The target was HigA, a bacterial addiction module antidote protein, or possibly one domain of it. Its site combined an N-terminal loop rich in basic residues with a helical surface bearing hydrophobic and acidic side chains.

Target sequence: MKMKTRTRKPTSVGEMLNEEFLIPLKLTQKVFADHLGVDVKTINRLINGRTSVTATLALKIASALGTTPEFWMNLQIATDLWELQNTKIKLPGQISA

Starting minibinder, 81 residues: SLYHLLAPIFADLSLENKQKIYDAAVDADDNLDPKGAVKALNEVKGKVKSKQTKKDLDKLIVRASGGKPTVAEMIITVLEQ

Predicted structure:
Amino acid sequence: MKMKTRTRKPTSVGEMLNEEFLIPLKLTQKVFADHLGVDVKTINRLINGRTSVTATLALKIASALGTTPEFWMNLQIATDLWELQNTKIKLPGQISA
Amino acid sequence: SLYHLLAPIFADLSLENKQKIYDAAVDADDNLDPKGAVKALNEVKGKVKSKQTKKDLDKLIVRASGGKPTVAEMIITVLEQ
Repeated sequence: MKMKTRTRKPTSVGEMLNEEFLIPLKLTQKVFADHLGVDVKTINRLINGRTSVTATLALKIASALGTTPEFWMNLQIATDLWELQNTKIKLPGQISA
Repeated sequence: SLYHLLAPIFADLSLENKQKIYDAAVDADDNLDPKGAVKALNEVKGKVKSKQTKKDLDKLIVRASGGKPTVAEMIITVLEQ
């Protein structure tokens, strides 16, 4: 399949988790965090966009919700790359073959 | 959840039909386009032979018709995995 690079601001991992999983399943952040064996502040920071998802946390979320871990990690990659596009980071030129 | 409806449907679709839905989920400016995604889901439903997949697509279309951008993002992200 031909995939596009996102130039738009993607939905955050936290927004996706809250809006499309926790709310519809009627799960509080506390109940979900307890199920994952993580501190509720970890889930709160993720949902509020204060932290990114780690690979370890993505594995736990995926196991609990029956998704792939790639679903969460790919969304985080898109967010990270979009945020860097909107900074004035100087990029090196391509190395000649 | 919406993920658990989407993922089995998309696993059953042809590459051509998946590409159609993927391309329709954003507009020309690369903004999320939930209405475009719904339109593509309806068109793909017309091409699918499986009665069960058509029935599941009907459910997905109803749930996606609310116009939430998170639905379009989920569609894109599931198709990319």

Every structure and binding outcome here was a prediction from a modeled interface, with nothing measured.

The first design put glutamate in place of the binder's Lys51, in helix 4. Its predicted grip on the target was about as tight as before. Neither side chain made steady contact with HigA, which probably explained why reversing the charge mattered so little. The starting sequence remained the working design.

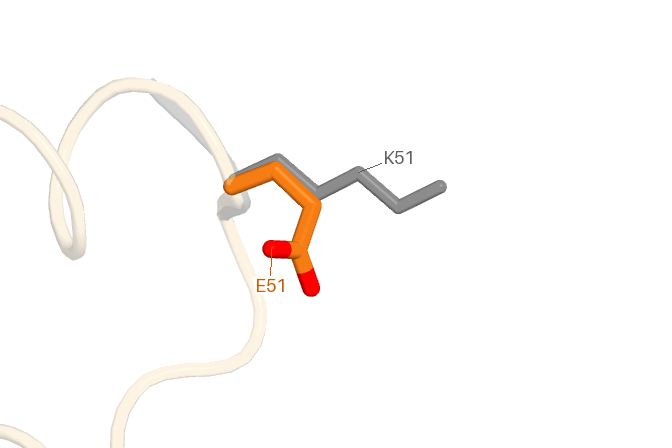
Glutamate (orange) in place of Lys51 (gray), with no target residue (blue in close-ups) near enough to be drawn. These views use one predicted model apiece and draw its polar contacts as dashes; only those that persist from model to model count as bonds in the text.

Glutamine in place of Tyr3, in binder helix 1, seemed to hurt predicted binding greatly and was dropped. Tyrosine had rested against the target's Phe21, Thr67 and Phe71 and hydrogen-bonded to the backbone of its Thr68. Glutamine touched the same three residues but lost the bond. This patch probably suited an aromatic ring with a hydroxyl at its far end.

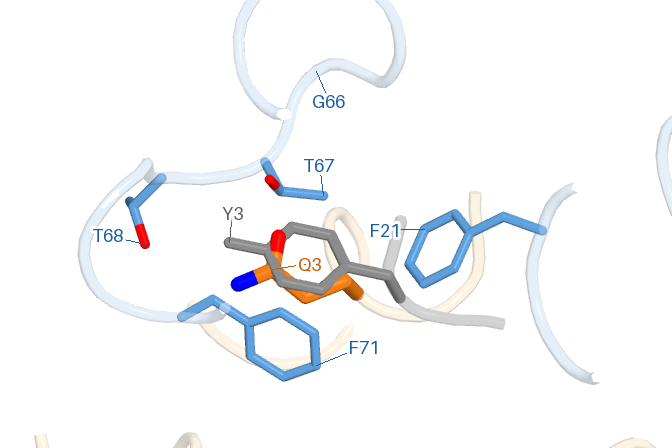
Glutamine in place of Tyr3, with target Phe21, Thr67, Thr68 and Phe71.

The next design had isoleucine in place of Leu15 and lysine in place of Tyr22, both in helix 2, plus glutamate in place of the loop residue Asp30. Against the target, it was predicted to perform on par with the working design, and it was not kept. Both helix positions lost their hold on HigA's first few residues. Glutamate lay against target Lys4 and Arg6, giving up aspartate's hydrogen bonds to Thr7 and Arg8. The binder's Asn31 took over those bonds, perhaps offsetting the loss.

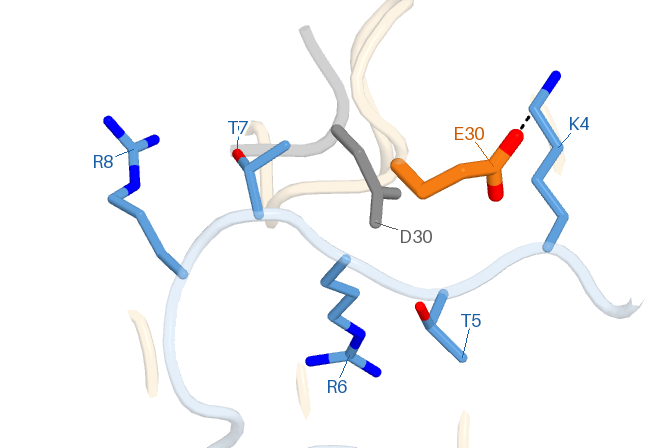
Glutamate in place of Asp30, with target Lys4, Arg6, Thr7 and Arg8.

When introduced together, alanine in place of Ser1, glutamine in place of Leu2 and proline in place of Glu73 severely impaired predicted binding and were discarded. The complex could not be modeled reliably, so the new contacts were unknown. The binder's first two residues had only grazed HigA, whereas Glu73, in helix 5, had formed salt bridges with target Arg6 and Arg8 and hydrogen bonds with Thr11. Proline, which lacks that chemistry and disrupts helices, was the likeliest cause, though it was not tested alone.

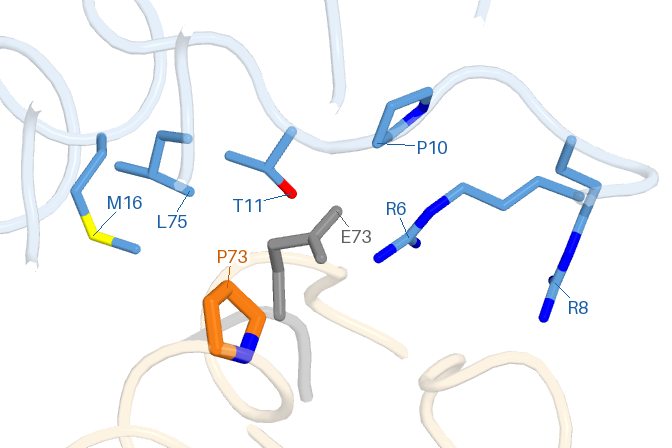
Proline in place of Glu73, with target Arg6, Arg8, Thr11 and Met16.

With glutamate in place of Leu15, in helix 2, the binder's predicted grip was tighter than before, and this became the working design. Leucine had leaned on target Met1, which glutamate only brushed. Elsewhere, binder Lys68 gained a hydrogen bond to the backbone of target Glu19, and binder Thr77 met target Leu75. Any benefit may have been indirect, since the contacts at position 15 did not explain it.

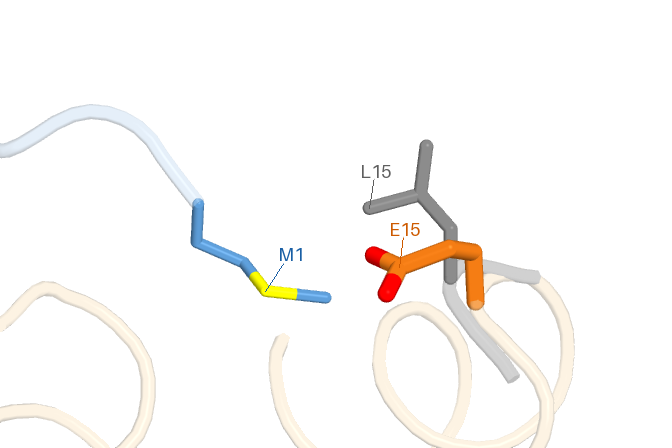
Glutamate in place of Leu15, with target Met1.

Tryptophan in place of the binder's Glu73 appeared to do great harm to predicted binding and was rejected. The ring lay against target Arg6, Pro10 and Thr11, but the salt bridge to Arg8, the hydrogen bonds to Thr11 and the packing against Met16 and Leu75 were gone. Tryptophan was probably too bulky to settle where glutamate had.

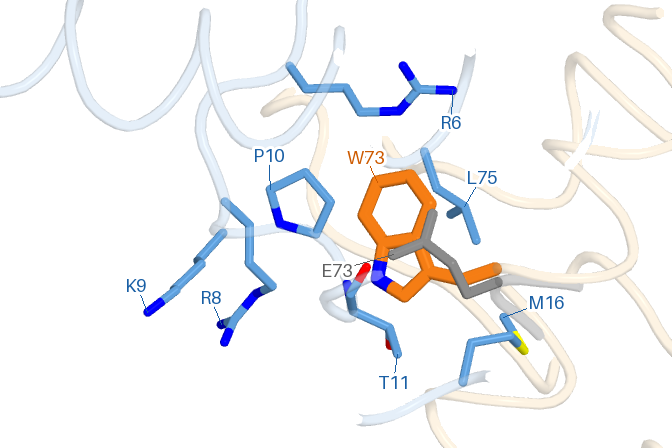
Tryptophan in place of Glu73, with target Arg6, Arg8, Pro10, Thr11 and Met16.

A design with leucine in place of Lys18, in helix 2, was expected to perform about as well as the working design. Leucine settled against target Met1, which lysine had scarcely reached, and binder Glu15 bonded to that methionine's backbone. Extra contact with a presumably mobile chain end seemed to be worth little, and the substitution was left out.

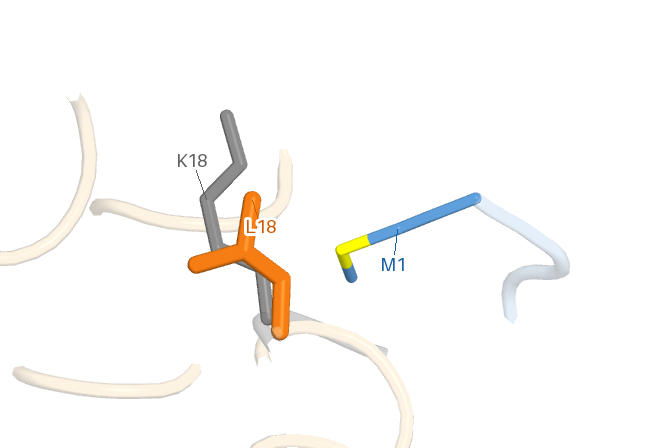
Leucine in place of Lys18, with target Met1.

Introduced together, glutamate in place of Ala7, glutamate in place of Lys51 and phenylalanine in place of Ala72 improved predicted binding, and all three joined the working design. These positions, in helices 1, 4 and 5, had no steady contact with HigA before or after. Other contacts shifted: binder Tyr22 and Asp29 gained hydrogen bonds to target Lys2 and Thr7, respectively, and binder Glu73 traded target Leu75 for Pro10. The cause of the gain was unclear, and no single substitution could be credited, although the one at position 51 had been neutral alone.

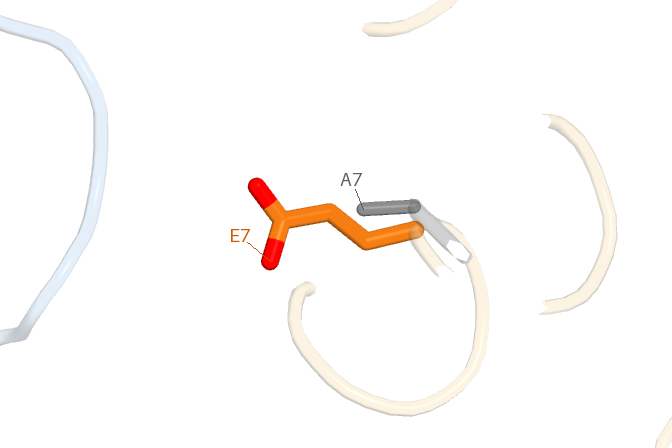
Glutamate in place of Ala7, with no target residue near enough to be drawn.

Glutamine in place of the binder's Glu73 left the modeled grip about as tight as before, so glutamate stayed. Glutamine gave up the salt bridge to target Arg8 and the hydrogen bonds to Thr11, but bonded to Arg6 and fitted against Pro10, Thr11, Met16 and Leu75. The charge thus appeared dispensable when a polar side chain of the same length filled the space.

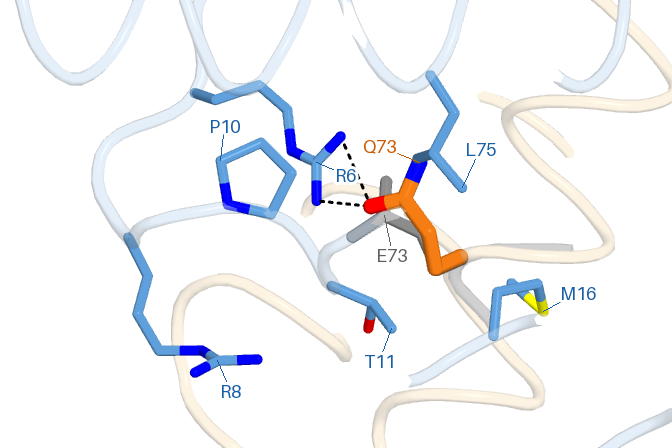
Glutamine in place of Glu73, with target Arg6, Pro10, Thr11, Met16 and Leu75.

Isoleucine in place of Leu32, in a binder loop, seemed not to matter for predicted binding and was not adopted. Both isomers rested against target Arg8, suggesting that this contact was indifferent to where the side chain branched.

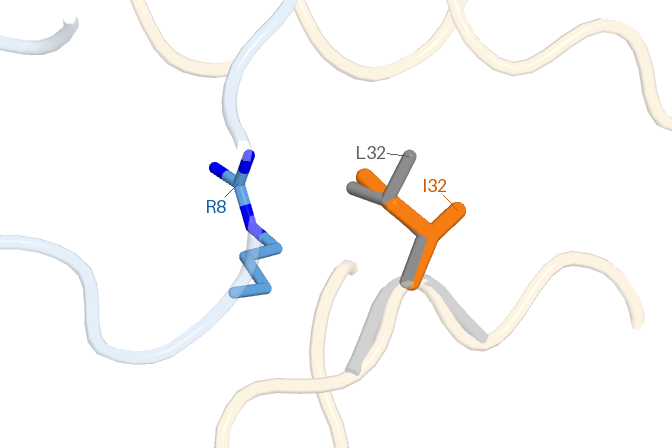
Isoleucine in place of Leu32, with target Arg8.

Leucine in place of Glu15 restored the binder's original residue, and the design was computed to perform on par with the working design, which kept glutamate. The light touch on target Met1 became a packing contact again. Glutamate's earlier advantage did not show here, so it may have depended on the rest of the sequence.

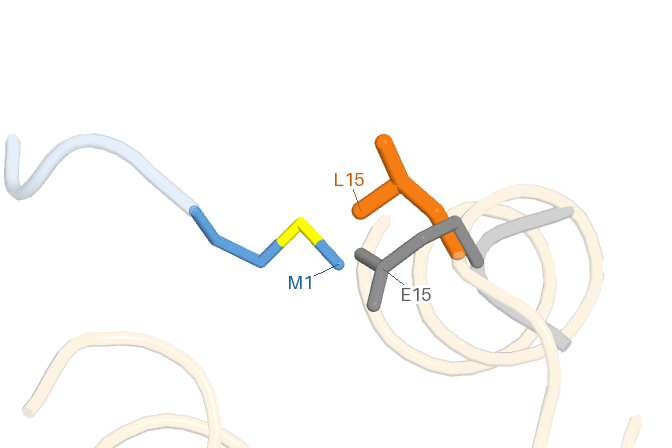
Leucine in place of Glu15, with target Met1.

When combined in the binder, lysine in place of His4, lysine in place of Gln52 and tyrosine in place of Thr77 sharply impaired predicted binding and were set aside. In helix 1, histidine had bonded to the backbones of target Leu65 and Gly66, while lysine held only Gly66. Position 52, in helix 4, had no steady contact either way. In helix 5, tyrosine kept threonine's contacts with target Phe71 and Leu75 and added Asn74 and Ala78, but binder Glu73 lost its hold on target Pro10, Met16 and the Thr11 backbone. The ring may have crowded its neighbor one turn away, though that could not be separated from the loss at position 4.

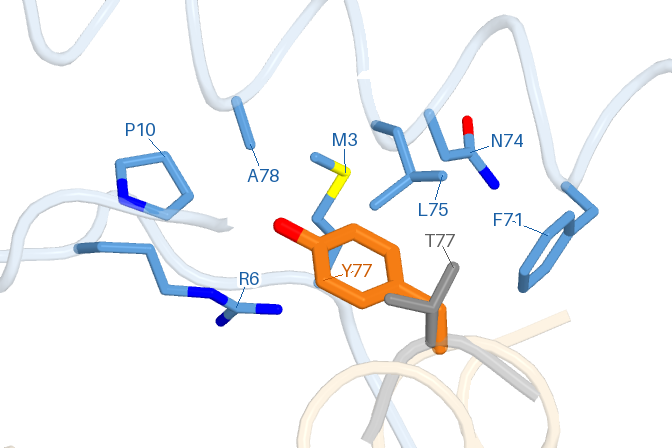
Tyrosine in place of Thr77, with target Phe71, Asn74, Leu75 and Ala78.

Arginine in place of Glu80, in binder helix 5, seemed to hurt predicted binding badly and was dropped. Glutamate had lain against target Met1 and Met3 and formed a salt bridge with Arg6. Arginine found no steady partner, and binder Gln19 and Tyr22 also let go of target Met1. A positive charge here probably repelled HigA's basic N-terminal loop.

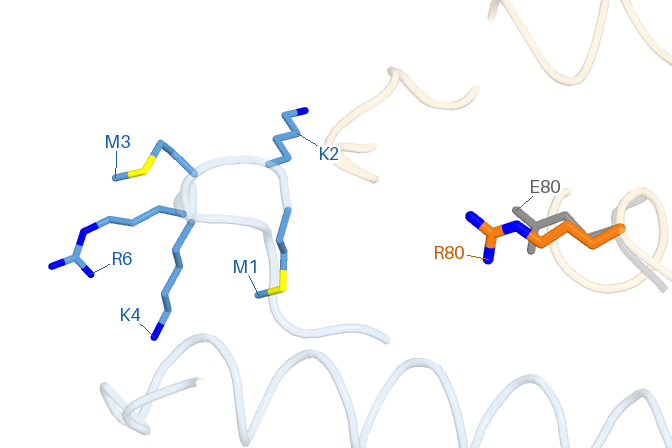
Arginine in place of Glu80, with target Met1, Met3 and Arg6.

With phenylalanine in place of Glu73, the binder was predicted to perform worse than the working design, which stood unchanged. The ring touched target Arg6, Pro10, Thr11, Met16 and Leu75 but could not replace glutamate's polar bonds. Keeping the Met16 contact may have been why it cost less than tryptophan.

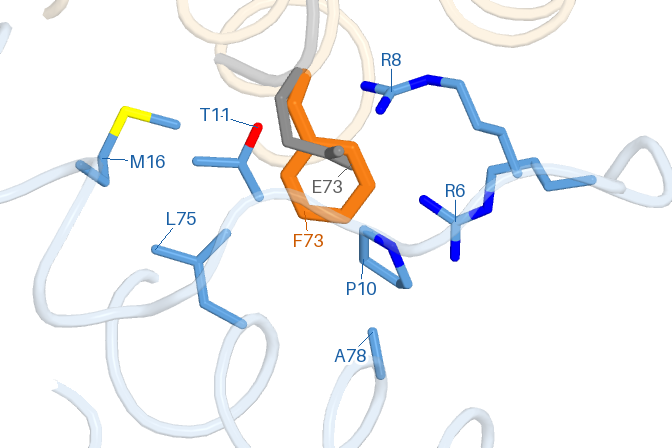
Phenylalanine in place of Glu73, with target Arg6, Pro10, Thr11, Met16 and Leu75.

When introduced into the binder, asparagine in place of Glu73 greatly impaired predicted binding and was not kept. It hydrogen-bonded to target Arg8 and Thr11 but lost the salt bridge and the packing against Pro10 and Met16. One carbon shorter than the tolerated glutamine, it apparently lacked the reach to fill the site.

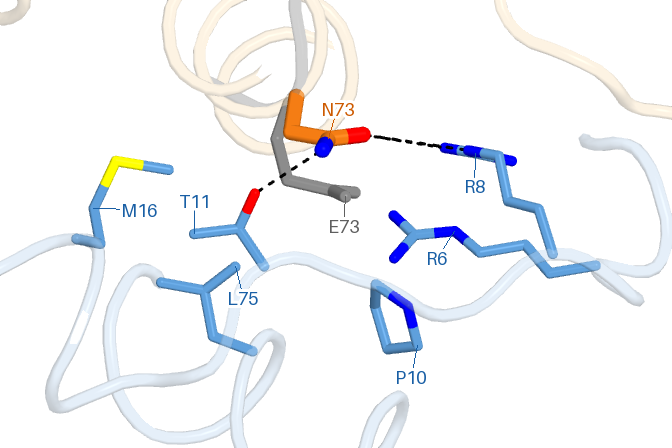
Asparagine in place of Glu73, with target Arg8, Pro10, Thr11 and Met16.

Another design carried phenylalanine in place of Tyr3, methionine in place of Asp30 and serine in place of Asn31. Its predicted grip was looser than before, and it was rejected. Phenylalanine kept tyrosine's packing but, lacking the hydroxyl, lost the bond to the backbone of target Thr68. In the binder loop, methionine gave up the hydrogen bonds to target Thr7 and Arg8, and serine made no steady contact. Either loss of bonds could have been responsible.

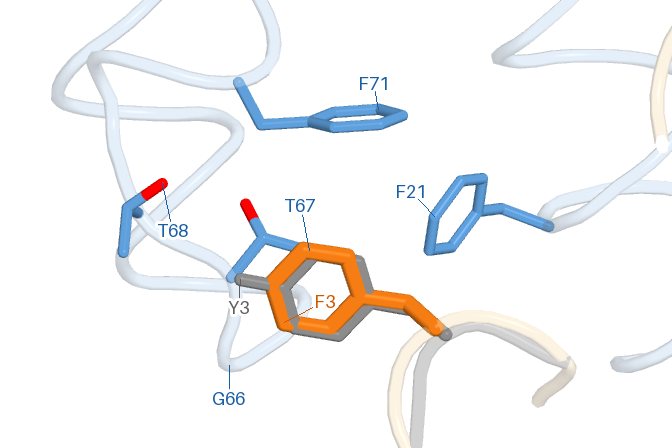
Phenylalanine in place of Tyr3, with target Phe21, Thr67, Thr68 and Phe71.

The best design overall had glutamate in place of each of Ala7, Leu15 and Lys51, and phenylalanine in place of Ala72. It was predicted to bind far better than the start, and its interface was modeled with confidence.

Final sequence: SLYHLLEPIFADLSEENKQKIYDAAVDADDNLDPKGAVKALNEVKGKVKSEQTKKDLDKLIVRASGGKPTVFEMIITVLEQ

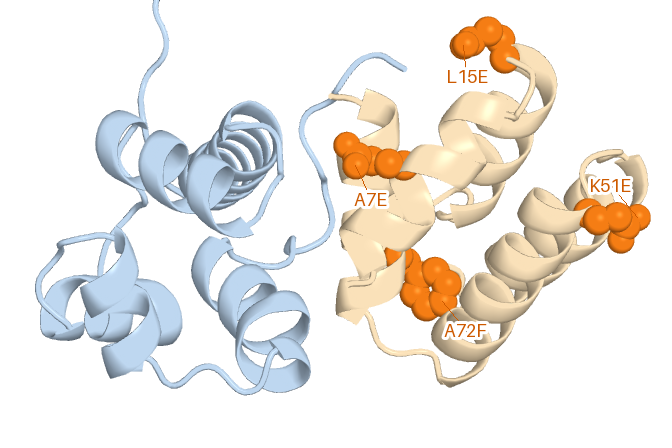
The final complex, with the target pale blue, the binder pale orange and side chains that differ from the start as orange spheres.

The predictions favored an interface carried by binder helix 5 and supported by helix 1. Position 73 did best with glutamate or glutamine, long enough to reach target Pro10 and Met16 and polar enough to bond nearby. Position 80 suited glutamate facing target Arg6, and position 3 suited tyrosine, with its ring against target Phe21 and Phe71 and a bond to Thr68. Keeping binder His4, a compact Thr77 and a hydrogen-bonding residue at 30 or 31 also looked favorable, though that evidence came from combined substitutions. Binder Met74 and Val78 covered the hydrophobic surface, and Arg63, Lys68 and Thr70 engaged target Glu20, but none of these was varied.

The predictions disfavored short or aromatic side chains at 73, probably proline there too, arginine at 80, and the loss of tyrosine at 3. The predicted gains came from positions with little or no direct contact, while the central side chains were left in place.